# Designing a helical minibinder against HigA

The site on HigA, a bacterial antitoxin (addiction module antidote protein), is partly greasy and partly charged. A binder has to cover methionines, leucines and a tyrosine while accommodating nearby acidic side chains, which are costly to bury without a polar partner. None of the binders here has been made or tested: their structures and binding outcomes are all computed.

The target sequence is: MKMHNPPHPGLVLREYIEGMKIGEVAQKLGVSRISLSRILNGKTAITPEMATRIGLALNNSPSMWLGMQADYDLWQIEQNQTFHITPIYA

The starting design, an 83-residue minibinder, is: SEEEKLIEELVKRLHRIPKLFGLDVSKDDLREIVRALVEDQDNLETKALKILAEKVKGKASPHTIDTLVDIIVDLYLFIFFNQ

Here is the predicted structure of the unmutated complex.
């Protein structure tokens, strides 16, 4: 079942790192500060690689981050695109 | 007490998250959920689900509720292990 208007997972990630310096978190993740900042502002997707880095750093499941990203991406598709596809089994 | 400090820290960390999902869940409601997790470490997801589902009944899809439960339990574990 699809989620209505889900948040970008970067906005959820902000709550995990509340009070930490973005540059220090980026260093621990092994990524640039700009890359992390774009994710935290909802400008860039959490890729499978990034979900793995975050999961290792926060000791949680990469699939949680990827699931939230998928929900967000599916909602964006629904808002921005129309497809002309009929069911194979109608 | 240390338990009460943990509960309040978790409520502070969690209070903005339901709004991200378009839901109005009060700090008192979050405190009820968090206290249940702190008081008994068994079946964390099930307990959070039971309480949250009642608080947002009719206002959120099952998928939204499941996602929030995952975040709540995950943040609880994250904070607990960093104490």
């Amino acid at each position: 079942m699809k989620m209505h208007n889900p948040p970008h997972p970067g906005l959820v990630l902000r709550e995990y790192i509340e009070g930490m310096k973005i540059g220090e978190v980026a260093q621990k993740l092994g990524v640039s500060r700009i890359s992390l900042s774009r994710i935290l502002n909802g400008k860039t997707a959490i890729t499978p690689e990034m979900a793995t880095r975050i999961g290792l750093a926060l000791n949680n499941s990469p699939s949680m981050w990827l699931g939230m990203q998928a929900d967000y991406d599916l909602w964006q598709i629904e808002q921005n695109q129309t497809f002309h596809i009929t069911p194979i089994y109608a | 007490s240390e338990e009460e400090k943990l509960i309040e820290e978790l409520v502070k960390r969690l209070h903005r998250i339901p709004k991200l999902f378009g839901l109005d869940v009060s700090k008192d409601d979050l405190r009820e959920i968090v206290r249940a997790l702190v008081e008994d470490q068994d079946n964390l997801e099930t307990k959070a689900l039971k309480i949250l589902a009642e608080k947002v009944k009719g206002k959120a899809s099952p998928h939204t509720i499941d996602t929030l439960v995952d975040i709540i339990v995950d943040l609880y574990l994250f904070i607990f292990f960093n104490q």

The binder meets the site with helices 1 and 4. Helix 1 faces the target's P7, L11, V12, E15 and E18, while helix 4 runs from the target's M1 and M3 past M68 and M64 to Y16 and L58. Every change is in the binder, and each mutant is built from, and compared with, the best design so far.

## F21N

Does F21N favour binding or disfavour it? The prediction disfavours it. The binder's F21, in helix 1, lies against the target's M3, P7 and V12, whereas asparagine finds no steady partner. The neighbouring L20 also loses the target's L11 and V12. A short polar amide is probably a poor cover for this nonpolar patch, and F21 stays.

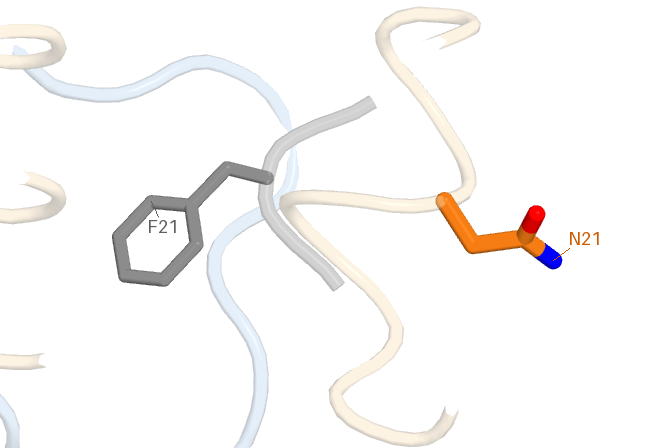
F21N, with the old binder laid onto the new pose and no target residue near enough to draw; close-ups show old side chains in gray, new ones in orange and target residues in blue. Here and below, any dashes link polar atoms that lie close in one sampled model; a bond that most other predictions lack is treated as absent in the text.

## I17T/T64R/L75T

Is I17T/T64R/L75T neutral as far as binding goes? No, it is predicted to be highly detrimental. Beforehand, the binder's I17 rests on the target's E15, L75 rests on its Y16, and T64 grazes its M3. The mutant cannot be placed reliably, so its contacts are unknown. Trading two hydrophobic side chains for threonines may be costly, but no single change can be blamed, and none is kept.

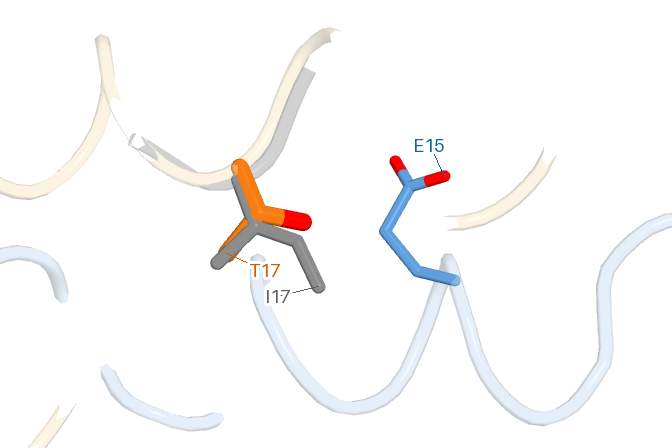
I17T beside the target's E15, with the mutant laid onto the earlier design's pose.

## R16K

Is the R16K mutant expected to keep, gain or lose binding? It is likely to keep it. The binder's R16, in helix 1, forms salt bridges with the target's E15 and E18. Lysine keeps the positive charge and still leans on E15, but makes neither bridge. Those ion pairs seem dispensable, perhaps because water competes for them. With nothing gained, R16 stays.

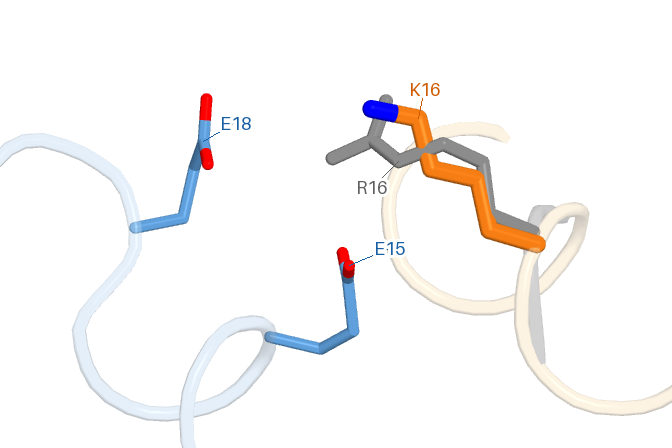
R16K with the target's E15 and E18.

## D74P

Does D74P show higher predicted affinity than the best design so far? No, the two are comparable. The binder's D74, in helix 4, hydrogen-bonds to the target's Y16 and N60 and lies against its M64. Proline retains only contact with N60, and the binder's F78 loses the target's Y16 and L58. Since proline also tends to disrupt helices, the tolerance is surprising and suggests that aspartate adds little here. The change is not adopted.

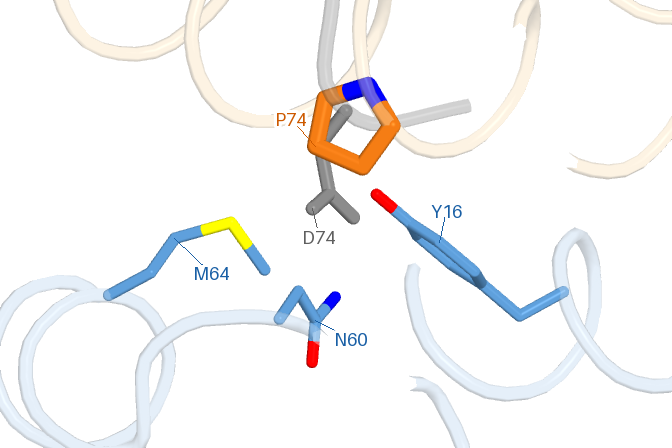
D74P with the target's Y16, N60 and M64.

## F21A

Is modelled binding enhanced by F21A? No, it is diminished. In place of a ring lying on the target's M3, P7 and V12, a methyl group only brushes its H4, N5 and P7. Alanine is nonpolar and suits a helix, so this result and F21N together suggest that the position needs bulk. F21 is retained.

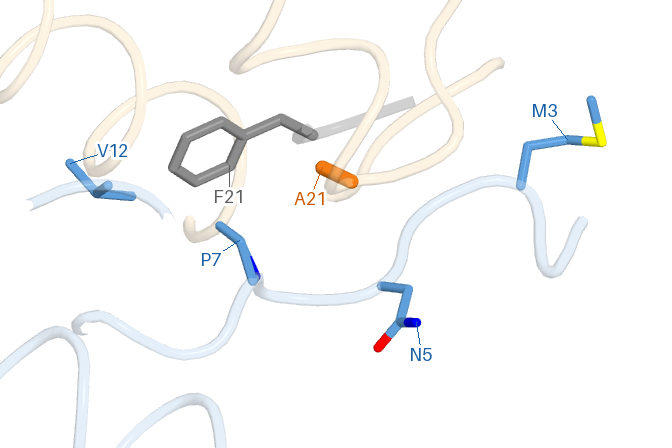
F21A with the target's M3, N5, P7 and V12.

## N82V

Does N82V favour binding or disfavour it? The model favours it. The binder's N82, near the end of helix 4, has no lasting contact with the target, while valine lightly touches the target's L58 and N59. A nonpolar group may suit the edge of that leucine, although such faint contact explains the gain only partly. This mutant becomes the best design so far.

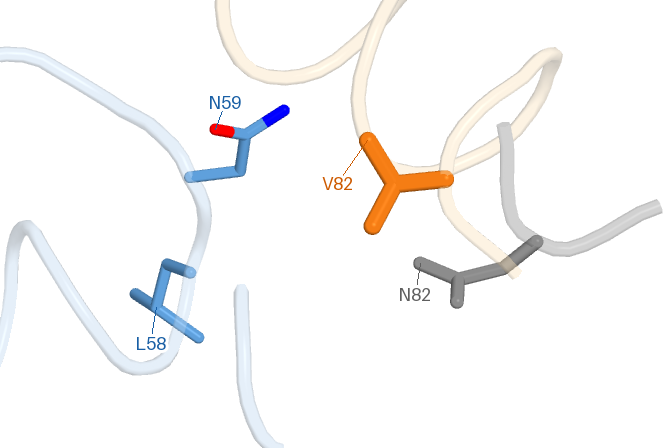
N82V with the target's L58 and N59.

## D70W/L75Y

Is D70W/L75Y neutral for binding? No, it is computed to be detrimental. In helix 4, the binder's D70 only grazes the target's M64, whereas tryptophan lies on its S63 and M64. The binder's L75 contacts the target's E15 and Y16; tyrosine keeps Y16 and hydrogen-bonds to the backbone of E15. These respectable contacts do not explain the loss, though either ring might be awkward to fit. Both changes are dropped.

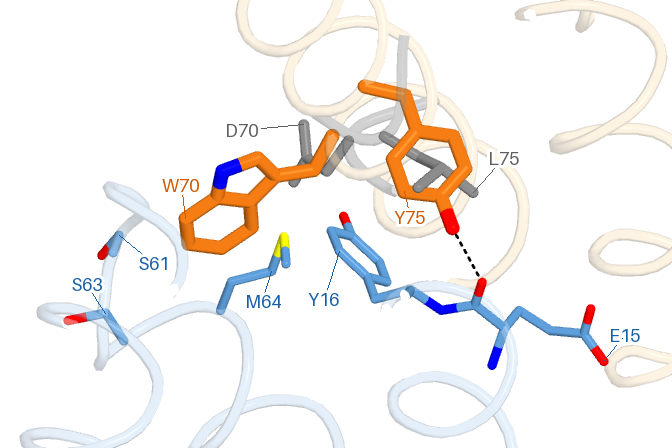
D70W/L75Y with the target's E15, Y16, S61, S63 and M64.

## L75S

Should we expect L75S to keep, gain or lose binding? It is likely to lose binding. Leucine sits against the target's E15 and Y16, but serine hardly reaches Y16. Nearby, the binder's I71 shifts from the target's V12 and M68 toward Y16. A small polar side chain probably leaves the tyrosine poorly covered, so L75 stays.

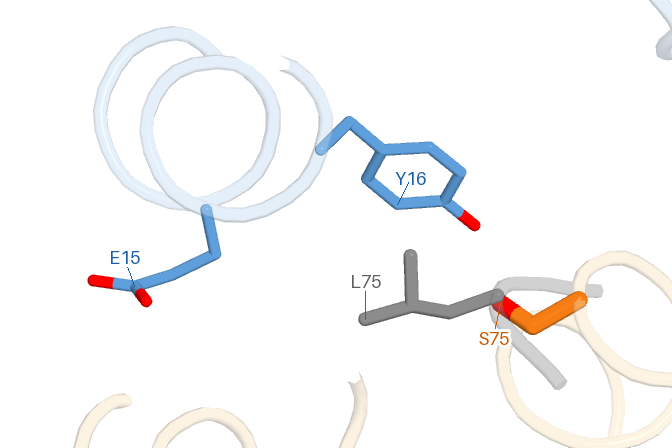
L75S with the target's E15 and Y16.

## L75I

Does L75I have greater predicted affinity than the best design so far? No, it has less. Isoleucine keeps contact with the target's Y16 but loses E15, while the binder's I71 loses the target's M68 and F78 loses Y16. Isoleucine matches leucine in size but branches nearer the backbone, so shape appears to matter as well as hydrophobicity. Leucine is kept.

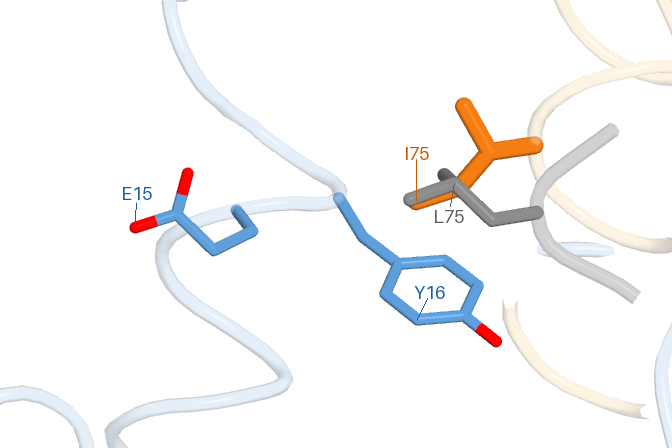
L75I with the target's E15 and Y16.

## F21V/V82S

Is computed binding enhanced by F21V/V82S? No, it is greatly diminished. The binder's F21 covers the target's M3 and P7, but valine reaches only P7. Serine at 82 gives up the light contact with the target's L58 and N59, and the binder's L20 loses the target's V12. Earlier mutants suggest that both changes could hurt, though their shares cannot be separated. Neither is carried forward.

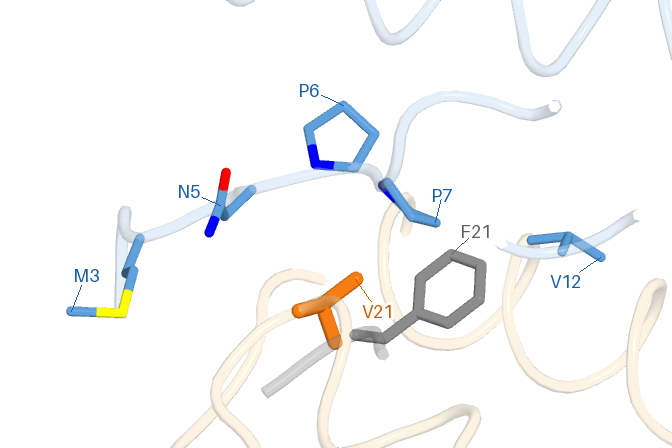
F21V with the target's M3, N5, P6, P7 and V12.

## I17N/D70M/L75N

Does I17N/D70M/L75N favour binding or disfavour it? The prediction strongly disfavours it. Amides replace the hydrophobic side chains that meet the target's E15 and Y16, and methionine replaces the aspartate near the target's M64. No trustworthy arrangement of the complex emerges. Lost nonpolar packing is a plausible cause, but the three effects are entangled, and the mutant is set aside.

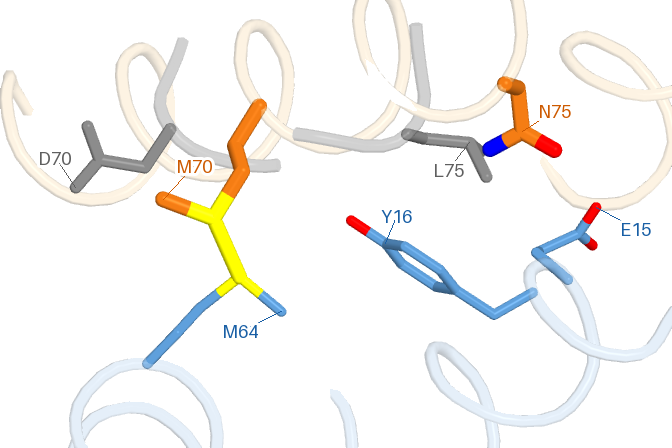
D70M and L75N with the target's E15, Y16 and M64.

## F21S/D70S/I71L

Is F21S/D70S/I71L neutral for binding? No, it is modelled as very detrimental. The changes remove the ring on the target's M3 and P7, shorten the side chain near its M64, and reshape the one on its V12 and M68. The mutant's position on the target is too uncertain to read new contacts. Losing F21 hurts on its own, so we learn little about binder positions 70 and 71. All three changes are discarded.

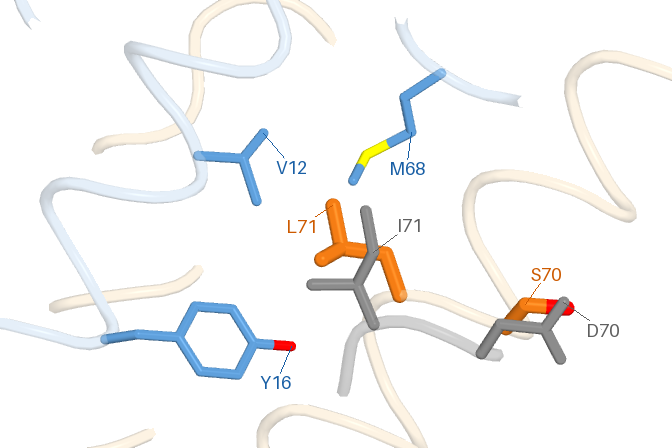
I71L and D70S with the target's V12, Y16 and M68.

## R13Y

Is R13Y expected to keep, gain or lose binding? It is likely to lose binding. At this helix 1 position, arginine and tyrosine both just skim the target's E15 and Y16, so direct contacts say little. Elsewhere, the binder's I71 leaves the target's V12 and M68, and F78 leaves Y16. A flexible positive side chain may suit the acidic surroundings better than a ring. R13 remains.

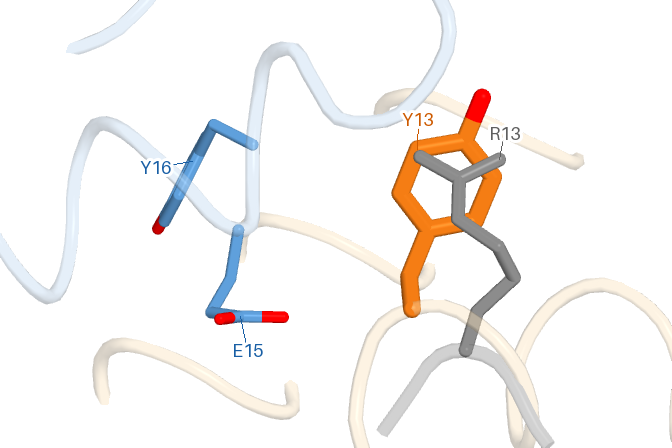
R13Y with the target's E15 and Y16.

## H15K/P18L/F21Y

Does H15K/P18L/F21Y show enhanced affinity over the best design so far? Yes, the predicted affinity is higher. Binder positions 15 and 18 make no steady target contact before or after. Tyrosine at 21 keeps an aromatic ring on the target's P7 but loses M3 in this model, while the binder's R13 settles against the target's E15 and E18. Replacing proline may steady helix 1, though no mutant isolates that effect. All three changes go into the new best design so far.

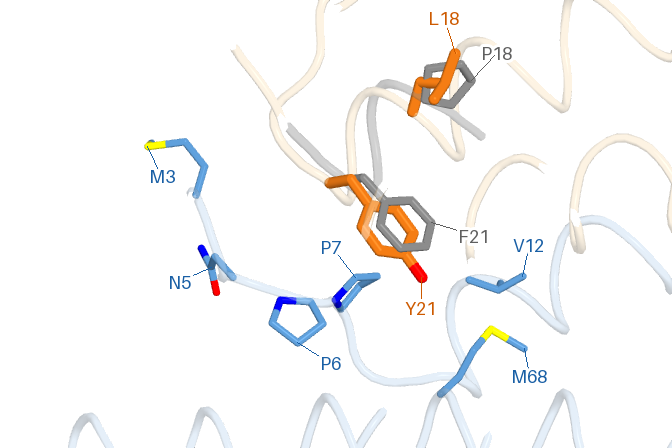
F21Y and P18L with the target's M3, N5, P6, P7, V12 and M68.

## E9Q/I17L/L75F

Is predicted binding enhanced by E9Q/I17L/L75F? No, it is diminished. Glutamine at 9 loses a faint contact with the target's E18. Leucine at 17 adds the target's V12 to E15, and phenylalanine at 75 adds E15 to Y16. The binder's R13 even forms salt bridges with the target's E15 and E18, although I71 loses V12. The contacts leave the loss largely unexplained, but it fits the poor showing of other replacements for L75. The mutant is not kept.

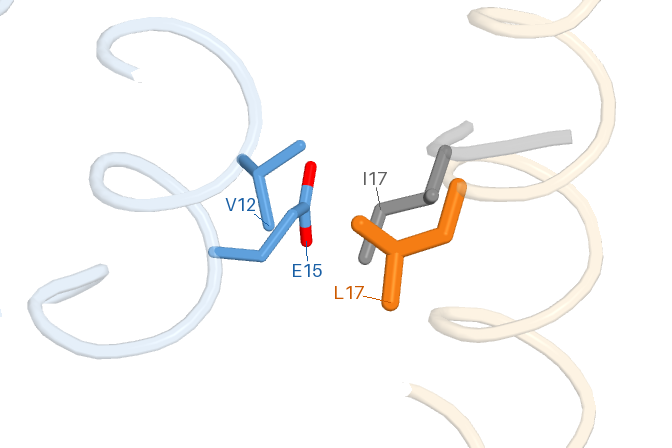
I17L with the target's V12 and E15.

## T64M/D74S

Does T64M/D74S favour binding or disfavour it? The computed result favours it. The binder's T64 scarcely reaches the target's M3, whereas the longer methionine rests on it. Serine at 74 loses the target's N60 but keeps the hydrogen bond to Y16 and contact with the target's M64. The backbone of the binder's I71 also gains a hydrogen bond to Y16. Added nonpolar contact and one less charge at the interface could each help. The pair is carried forward together.

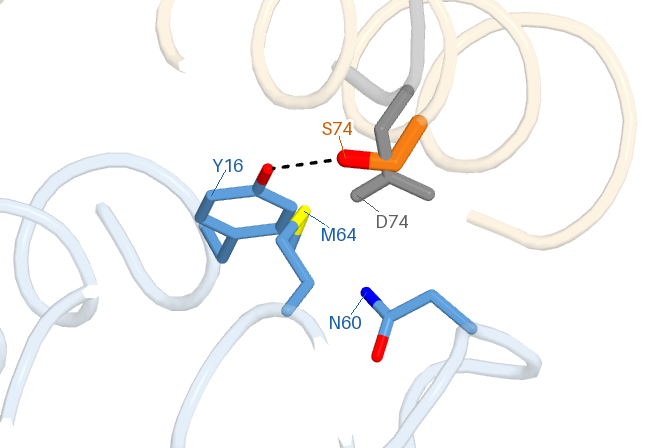
D74S with the target's Y16, N60 and M64.

## M64K

Is M64K in the binder neutral for binding? Yes, it is predicted to be about neutral. Lysine lies on the target's M3 as methionine does, presumably using its hydrocarbon stem, although the binder's L20 loses the target's V12. Methionine itself seems unnecessary here, but with no improvement it stays.

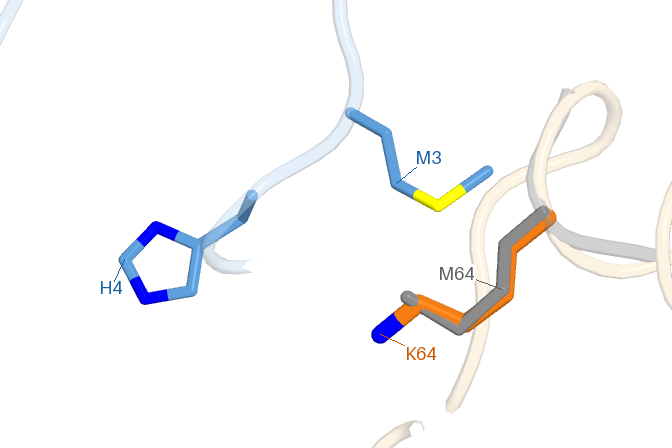
The binder's M64K with the target's M3 and H4.

## The resulting design

The best design overall carries H15K/P18L/F21Y/T64M/D74S/N82V. Its interface is modelled with confidence, and its predicted binding is far better than that of the starting design.

Its sequence is: SEEEKLIEELVKRLKRILKLYGLDVSKDDLREIVRALVEDQDNLETKALKILAEKVKGKASPHMIDTLVDIIVSLYLFIFFVQ

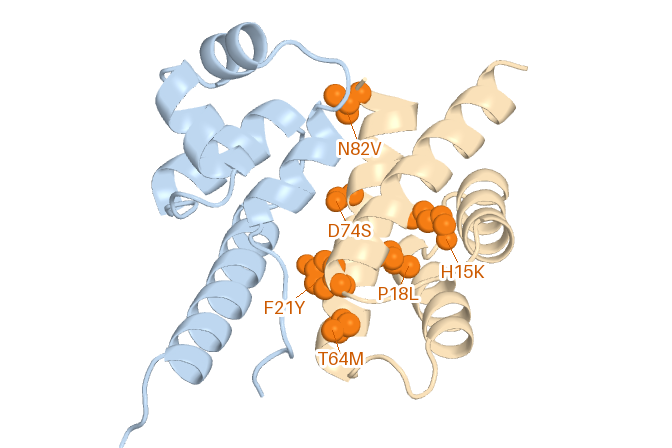
The whole final complex, with the target in pale blue, the binder in pale orange and side chains that differ from the start as orange spheres.

## What this target wants from a binder

On helix 1, the predictions favour an aromatic ring at binder position 21, over the target's M3 and P7, with L20 covering the target's P7, L11 and V12. Beside the acidic E15 and E18 of the target, arginine is preferred to tyrosine at binder position 13, and either arginine or lysine serves at 16. The binder's I17 also rests on E15, but is never varied alone.

On helix 4, they favour leucine at binder position 75, against the target's Y16. The binder's I71 and F78 extend the nonpolar face across the target's V12, M68, Y16 and L58, and valine at 82 helps at its edge. Serine at binder position 74 and methionine at 64 help as a pair, with lysine comparable at 64. The binder's H63 hydrogen-bonds to the target's D71, though its importance is untested.

The predictions argue against small side chains at binder position 21, against replacing L75 even with its isomer, and against making several hydrophobic contact residues polar at once. An added hydrogen bond or salt bridge is not enough to ensure better predicted binding at this site.